Biochemist: The target is a KTSC domain-containing protein from Actinomycetes.

Target sequence: MIERTFWRVMVIRDNVIIDWRVAPTSLAEAYANVLRLRYPNDQIRAKQVSDYEAAYPPDQPYDPRD

Starting nanobody: QVQLVESGGGLVQAGGSLRLSCTASGRTFSIYPMAWFRQAPGKEREFLATVDWSDGDTYYMDSVKGRFTISRDKGKNTVYLQMDSLKPEDTAVYYCTAIVIDGRVREYWGQGTQVTVSS

Structural biologist: Every structure and effect here is computed, and none has been confirmed by experiment.

Biochemist: What does R104I do, numbering the nanobody sequentially?

Structural biologist: It is predicted to be harmless. Arg104 in CDR3 forms a salt bridge with target Asp51 and a hydrogen bond to target Tyr52. Isoleucine gives up both bonds but still lies against those residues, so the charge seems dispensable. The starting design remains the running best.

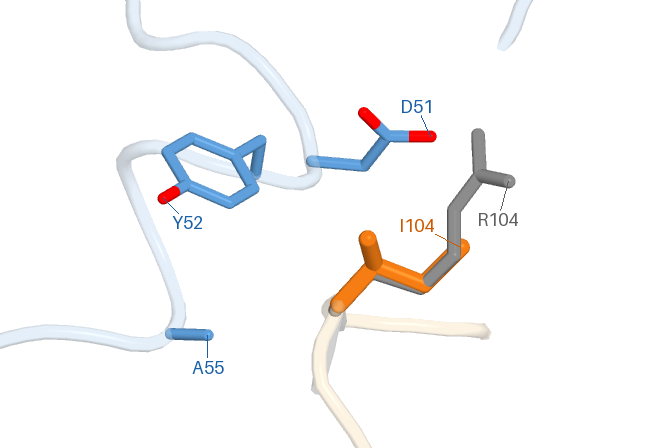
R104I beside target Asp51, Tyr52 and Ala55, with the old side chain gray, the new one orange and target residues blue. Here and below, any dashes link polar atoms that lie close in one sampled model; a bond that most other predictions lack is treated as absent in the text.

Biochemist: And D52Q, in CDR2?

Structural biologist: Computed binding holds level, and the mutation is not kept. Asp52's salt bridge to target Arg21 disappears and glutamine only grazes that residue, apparently at little cost.

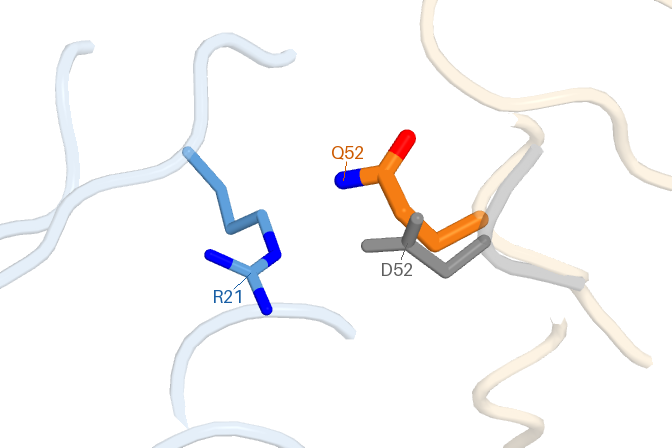
D52Q with target Arg21.

Biochemist: What about P33R, in CDR1?

Structural biologist: The prediction is about the same, so Pro33 stays. Arginine keeps proline's contact with target Tyr31 and adds a hydrogen bond to it. However, it brings positive charge near target Arg21, and binder Ala35 loses target Leu27. These effects may cancel.

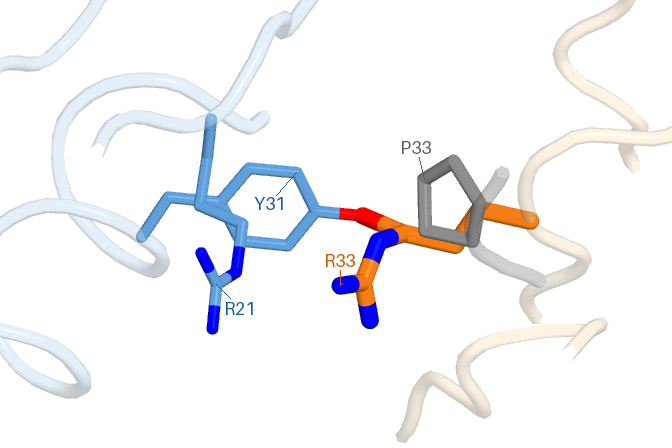
P33R with target Arg21 and Tyr31.

Biochemist: How does T97R/V105I fare, both in CDR3?

Structural biologist: It comes out behind in the prediction and is dropped. Thr97 brushes target Leu27, while Val105 nestles among target Phe6, Val22, Ala54 and Ala55 and forms a backbone hydrogen bond with Asp51. The mutant cannot be placed reliably, so its contacts offer no explanation, and neither mutation can be singled out.

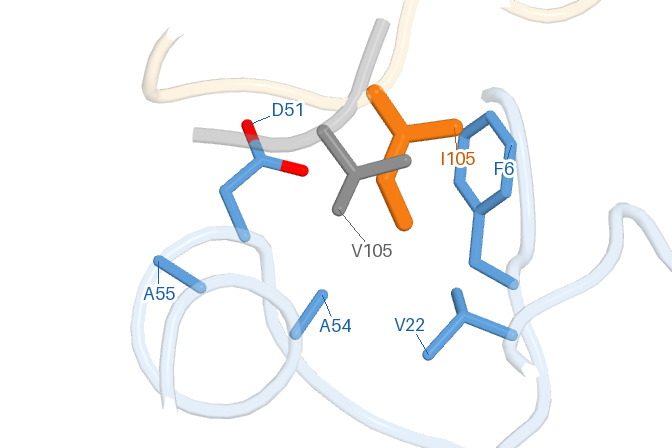
V105I with target Phe6, Val22, Asp51, Ala54 and Ala55.

Biochemist: And I99L/R104I, in the same loop?

Structural biologist: This pair is expected to enhance affinity and becomes the running best. Ile99 meets only target Pro24, whereas leucine also reaches Phe6, Val22 and Ala23. Ile104 again rests against target Asp51 and Tyr52, and binder Ile101 loses target Ala55. Since R104I alone was neutral, leucine's wider hydrophobic contact probably supplies the gain.

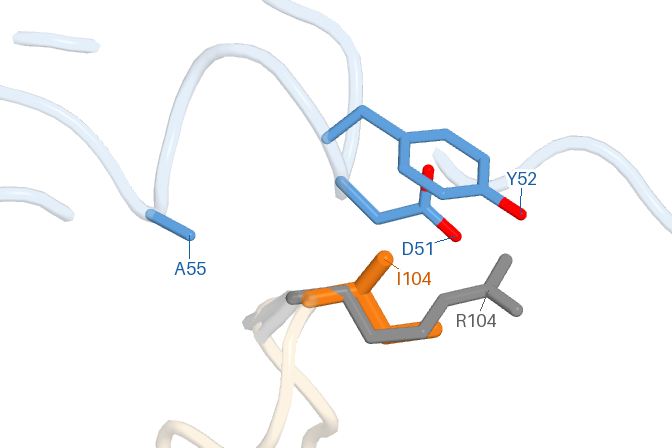
R104I in the double mutant, with target Asp51, Tyr52 and Ala55.

Biochemist: What happens with E107V, further along CDR3?

Structural biologist: Computed binding goes down, so Glu107 stays. Valine keeps glutamate's contacts with target Phe6 and Pro24 and adds Glu3, but binder Leu99 loses its hold on Phe6. That neighbouring loss may outweigh the addition.

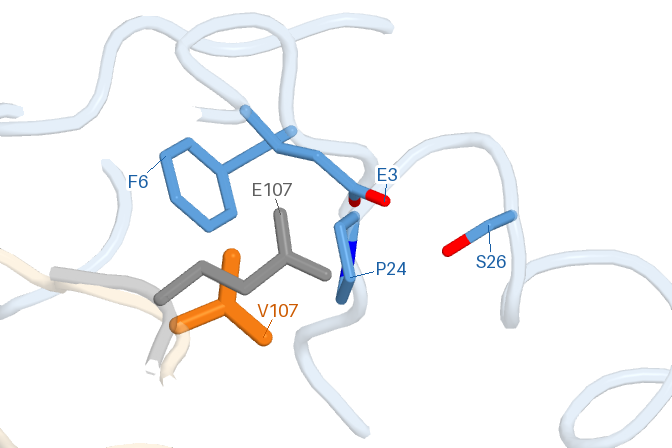
E107V with target Glu3, Phe6, Pro24 and Ser26.

Biochemist: And I104V?

Structural biologist: No real change is predicted, and Ile104 is retained. The smaller valine still touches target Asp51 and Tyr52, consistent with a tolerant position.

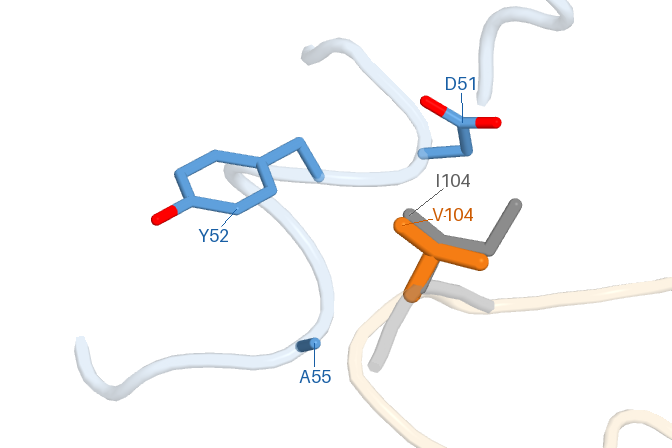
I104V with target Asp51, Tyr52 and Ala55.

Biochemist: What does Y59V do in CDR2?

Structural biologist: It is expected to reduce affinity and is discarded. In the running best, Tyr59 lies against target Val34 and Leu37, while valine reaches only Val34. Binder Pro33 also loses target Tyr31, and binder Asp52 and Asp55 lose their salt bridges to target Arg21 and Arg38. The large ring may steady this whole region.

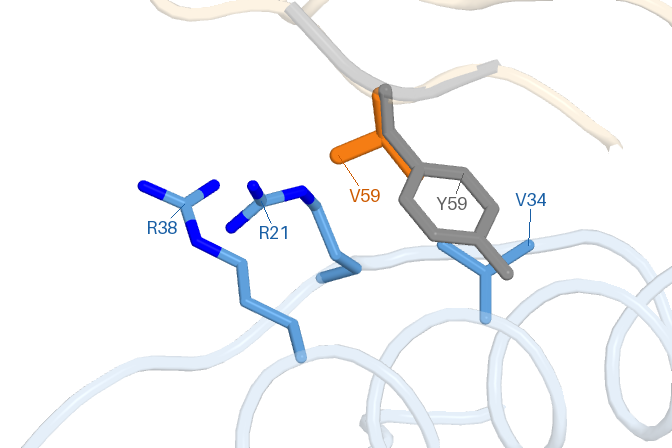
Y59V with target Arg21, Val34 and Arg38, the old binder laid onto the new pose.

Biochemist: How about D52N?

Structural biologist: It comes out level, so the running best stands. Asparagine touches target Arg21 without the salt bridge. Binder Asp57 now pairs with that arginine, perhaps compensating, and binder Ile101 regains target Ala55.

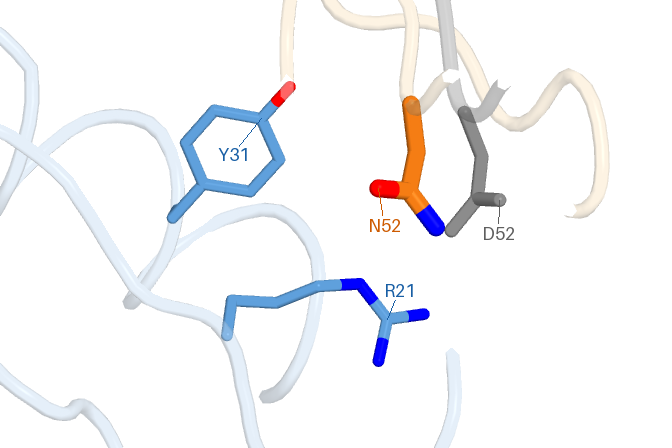
D52N with target Arg21 and Tyr31.

Biochemist: And Y32L, in CDR1?

Structural biologist: Computed binding goes up sharply, making this the running best. Leucine contacts target Val22, just as tyrosine does. The gains lie elsewhere: binder Pro33 and Thr50 reach target Leu27, and the backbone of binder Val51 hydrogen-bonds to target Tyr31. A smaller hydrophobic side chain may let the nanobody settle closer.

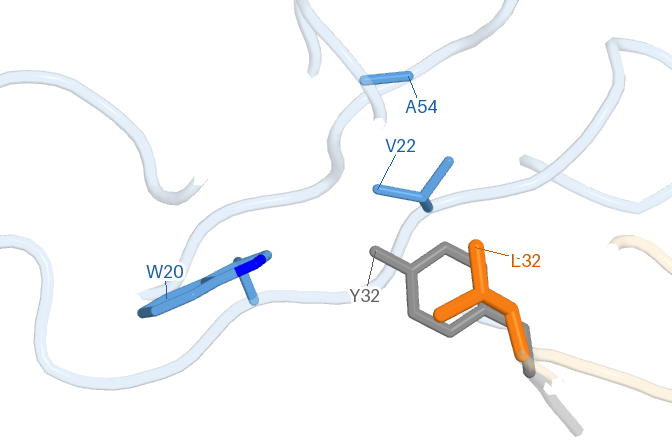
Y32L with target Trp20, Val22 and Ala54.

Biochemist: What about L32K/D55T, across CDR1 and CDR2?

Structural biologist: The pair is predicted to be harmless, but is not carried forward. Lysine has no lasting contact in place of leucine's with target Val22. Threonine trades Asp55's salt bridges to target Arg21 and Arg38 for simple contact with Arg38. Binder Pro33 and Thr50 lose target Leu27, and binder Asp52 loses its backbone bond to target Tyr31. Binder Ser54 gains a hydrogen bond to Arg21, but the contacts hardly explain why so many losses are tolerated.

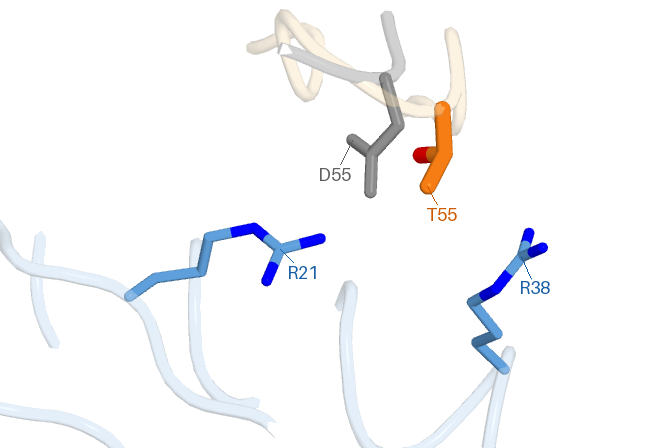
D55T with target Arg21 and Arg38.

Biochemist: And D55S by itself?

Structural biologist: That is predicted to be harmful, so Asp55 stays. Serine only skims target Arg21 and Arg38. Binder Thr50 loses target Leu27, and binder Thr50 and Asp52 lose hydrogen bonds to target Tyr31, although binder Val105 gains target Val22. Threonine was tolerated in the double mutant, so lost charge is probably not the whole explanation.

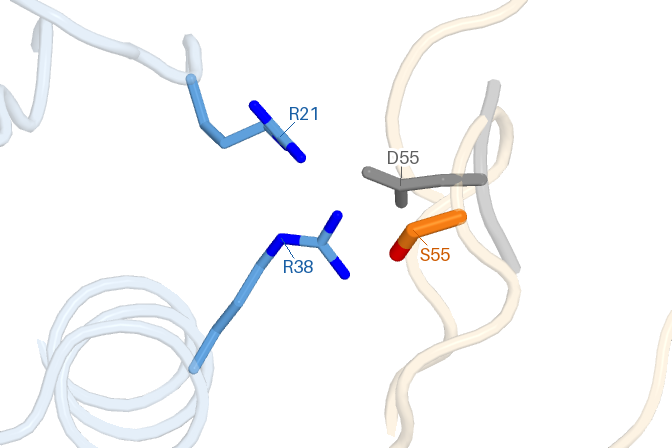
D55S with target Arg21 and Arg38.

Biochemist: What does D57E do, also in CDR2?

Structural biologist: It falls behind in the prediction and is set aside. Glutamate preserves aspartate's salt bridges to target Arg21 and Arg38 and its contact with Val34. Yet the Leu27 and Tyr31 contacts that arrived with Y32L vanish, suggesting that the longer side chain nudges the nanobody out of position.

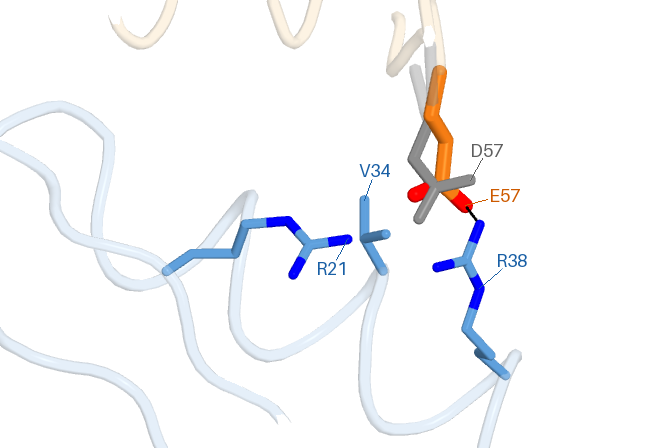
D57E with target Arg21, Val34 and Arg38.

Biochemist: And L32F?

Structural biologist: It is expected to reduce affinity greatly, so Leu32 remains. Phenylalanine fails to hold target Val22, and the same Leu27 and Tyr31 contacts disappear. With tyrosine also faring much worse than leucine, an aromatic ring seems to fit poorly here.

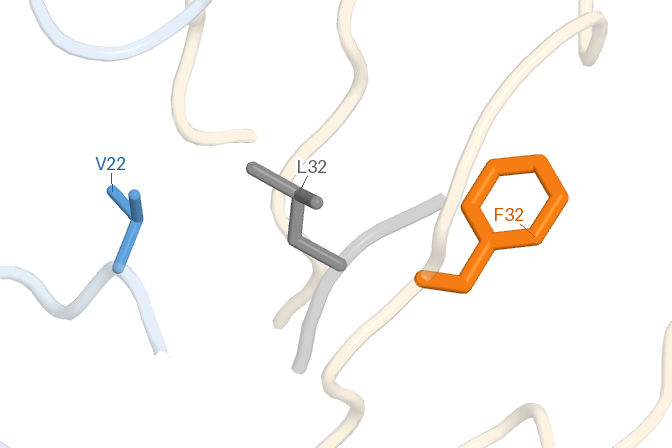
L32F with target Val22.

Biochemist: How does D52Y turn out?

Structural biologist: It comes out ahead in the prediction and is the new running best. The binder's Tyr52 gives up the salt bridge but lies against target Arg21, keeps the contact and backbone bond with Tyr31, and adds a hydrogen bond to the backbone of target Val22. Glutamine and asparagine were neutral in earlier designs, so the benefit plausibly comes from tyrosine's ring and reach.

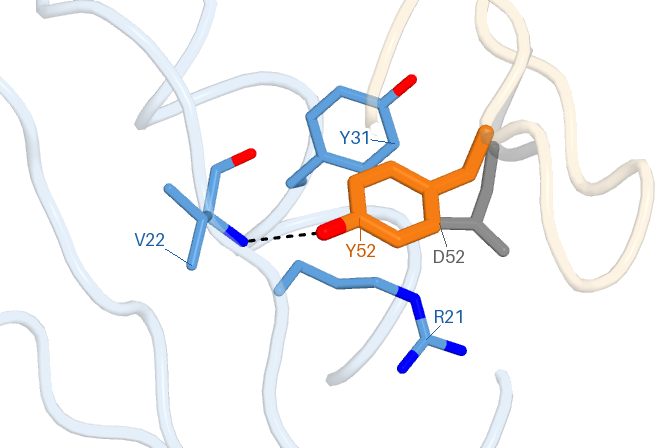
D52Y with target Arg21, Val22 and Tyr31.

Biochemist: What about Y59L?

Structural biologist: Computed binding goes down steeply, and the mutation is rejected. Tyr59 here spans target Ala30, Asn33 and Val34 and hydrogen-bonds to Asn33. Leucine loses Asn33 entirely. Binder Pro33 and Ala35 also lose target Leu27, and framework Phe37 loses target Ser26. Like valine, leucine seems unable to replace the ring.

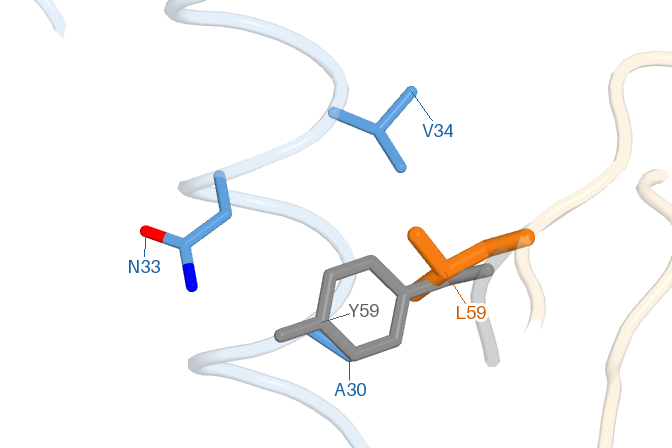
Y59L with target Ala30, Asn33 and Val34.

Biochemist: And Y59F?

Structural biologist: It is predicted to be harmless, though Tyr59 is kept. Phenylalanine covers the same target Ala30, Asn33 and Val34 without the hydrogen bond, so the ring appears to matter more than the hydroxyl.

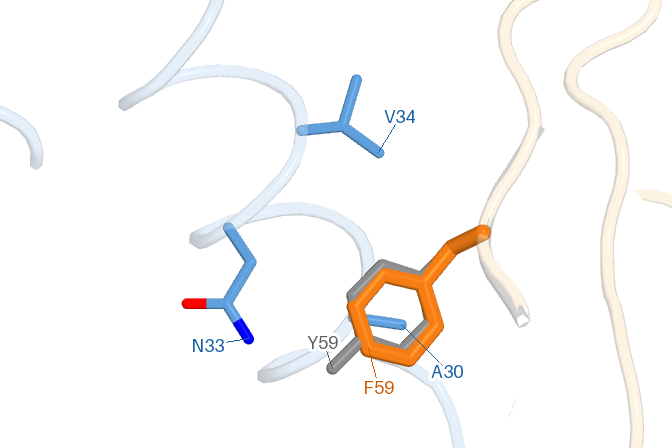
Y59F with target Ala30, Asn33 and Val34.

Biochemist: Which design is best overall?

Structural biologist: Y32L/D52Y/I99L/R104I, which comes out far ahead of the start, with a confidently predicted interface.

Final sequence: QVQLVESGGGLVQAGGSLRLSCTASGRTFSILPMAWFRQAPGKEREFLATVYWSDGDTYYMDSVKGRFTISRDKGKNTVYLQMDSLKPEDTAVYYCTALVIDGIVREYWGQGTQVTVSS

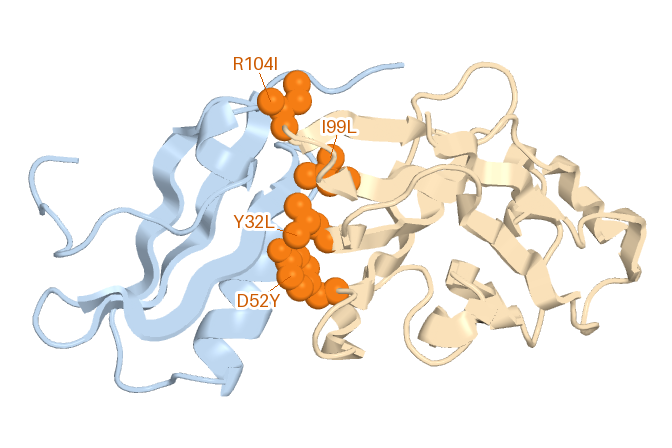
The final complex, with the target pale blue, the binder pale orange and side chains that differ from the start as orange spheres.

Biochemist: What does this target want from a binder?

Structural biologist: The predictions favor leucine at binder positions 32 and 99, against the hydrophobic patch of target Phe6, Val22, Ala23 and Pro24. They favor tyrosine at 52, between target Arg21 and Tyr31, and an aromatic ring at 59, over the helix bearing Ala30, Asn33 and Val34. Aspartates at 55 and 57 suit target Arg21 and Arg38.

Binder Pro33, Ala35, Phe37, Phe47 and Thr50 surround target Leu27, and several weaker mutants lose part of that contact. Binder Val105 supplies a backbone bond to target Asp51, while position 104 accepts arginine, isoleucine or valine.

The predictions argue against aromatics at 32, valine or leucine at 59, serine at 55, glutamate at 57, valine at 107 and the T97R/V105I pair. Overall, they favor a close fit over any single salt bridge.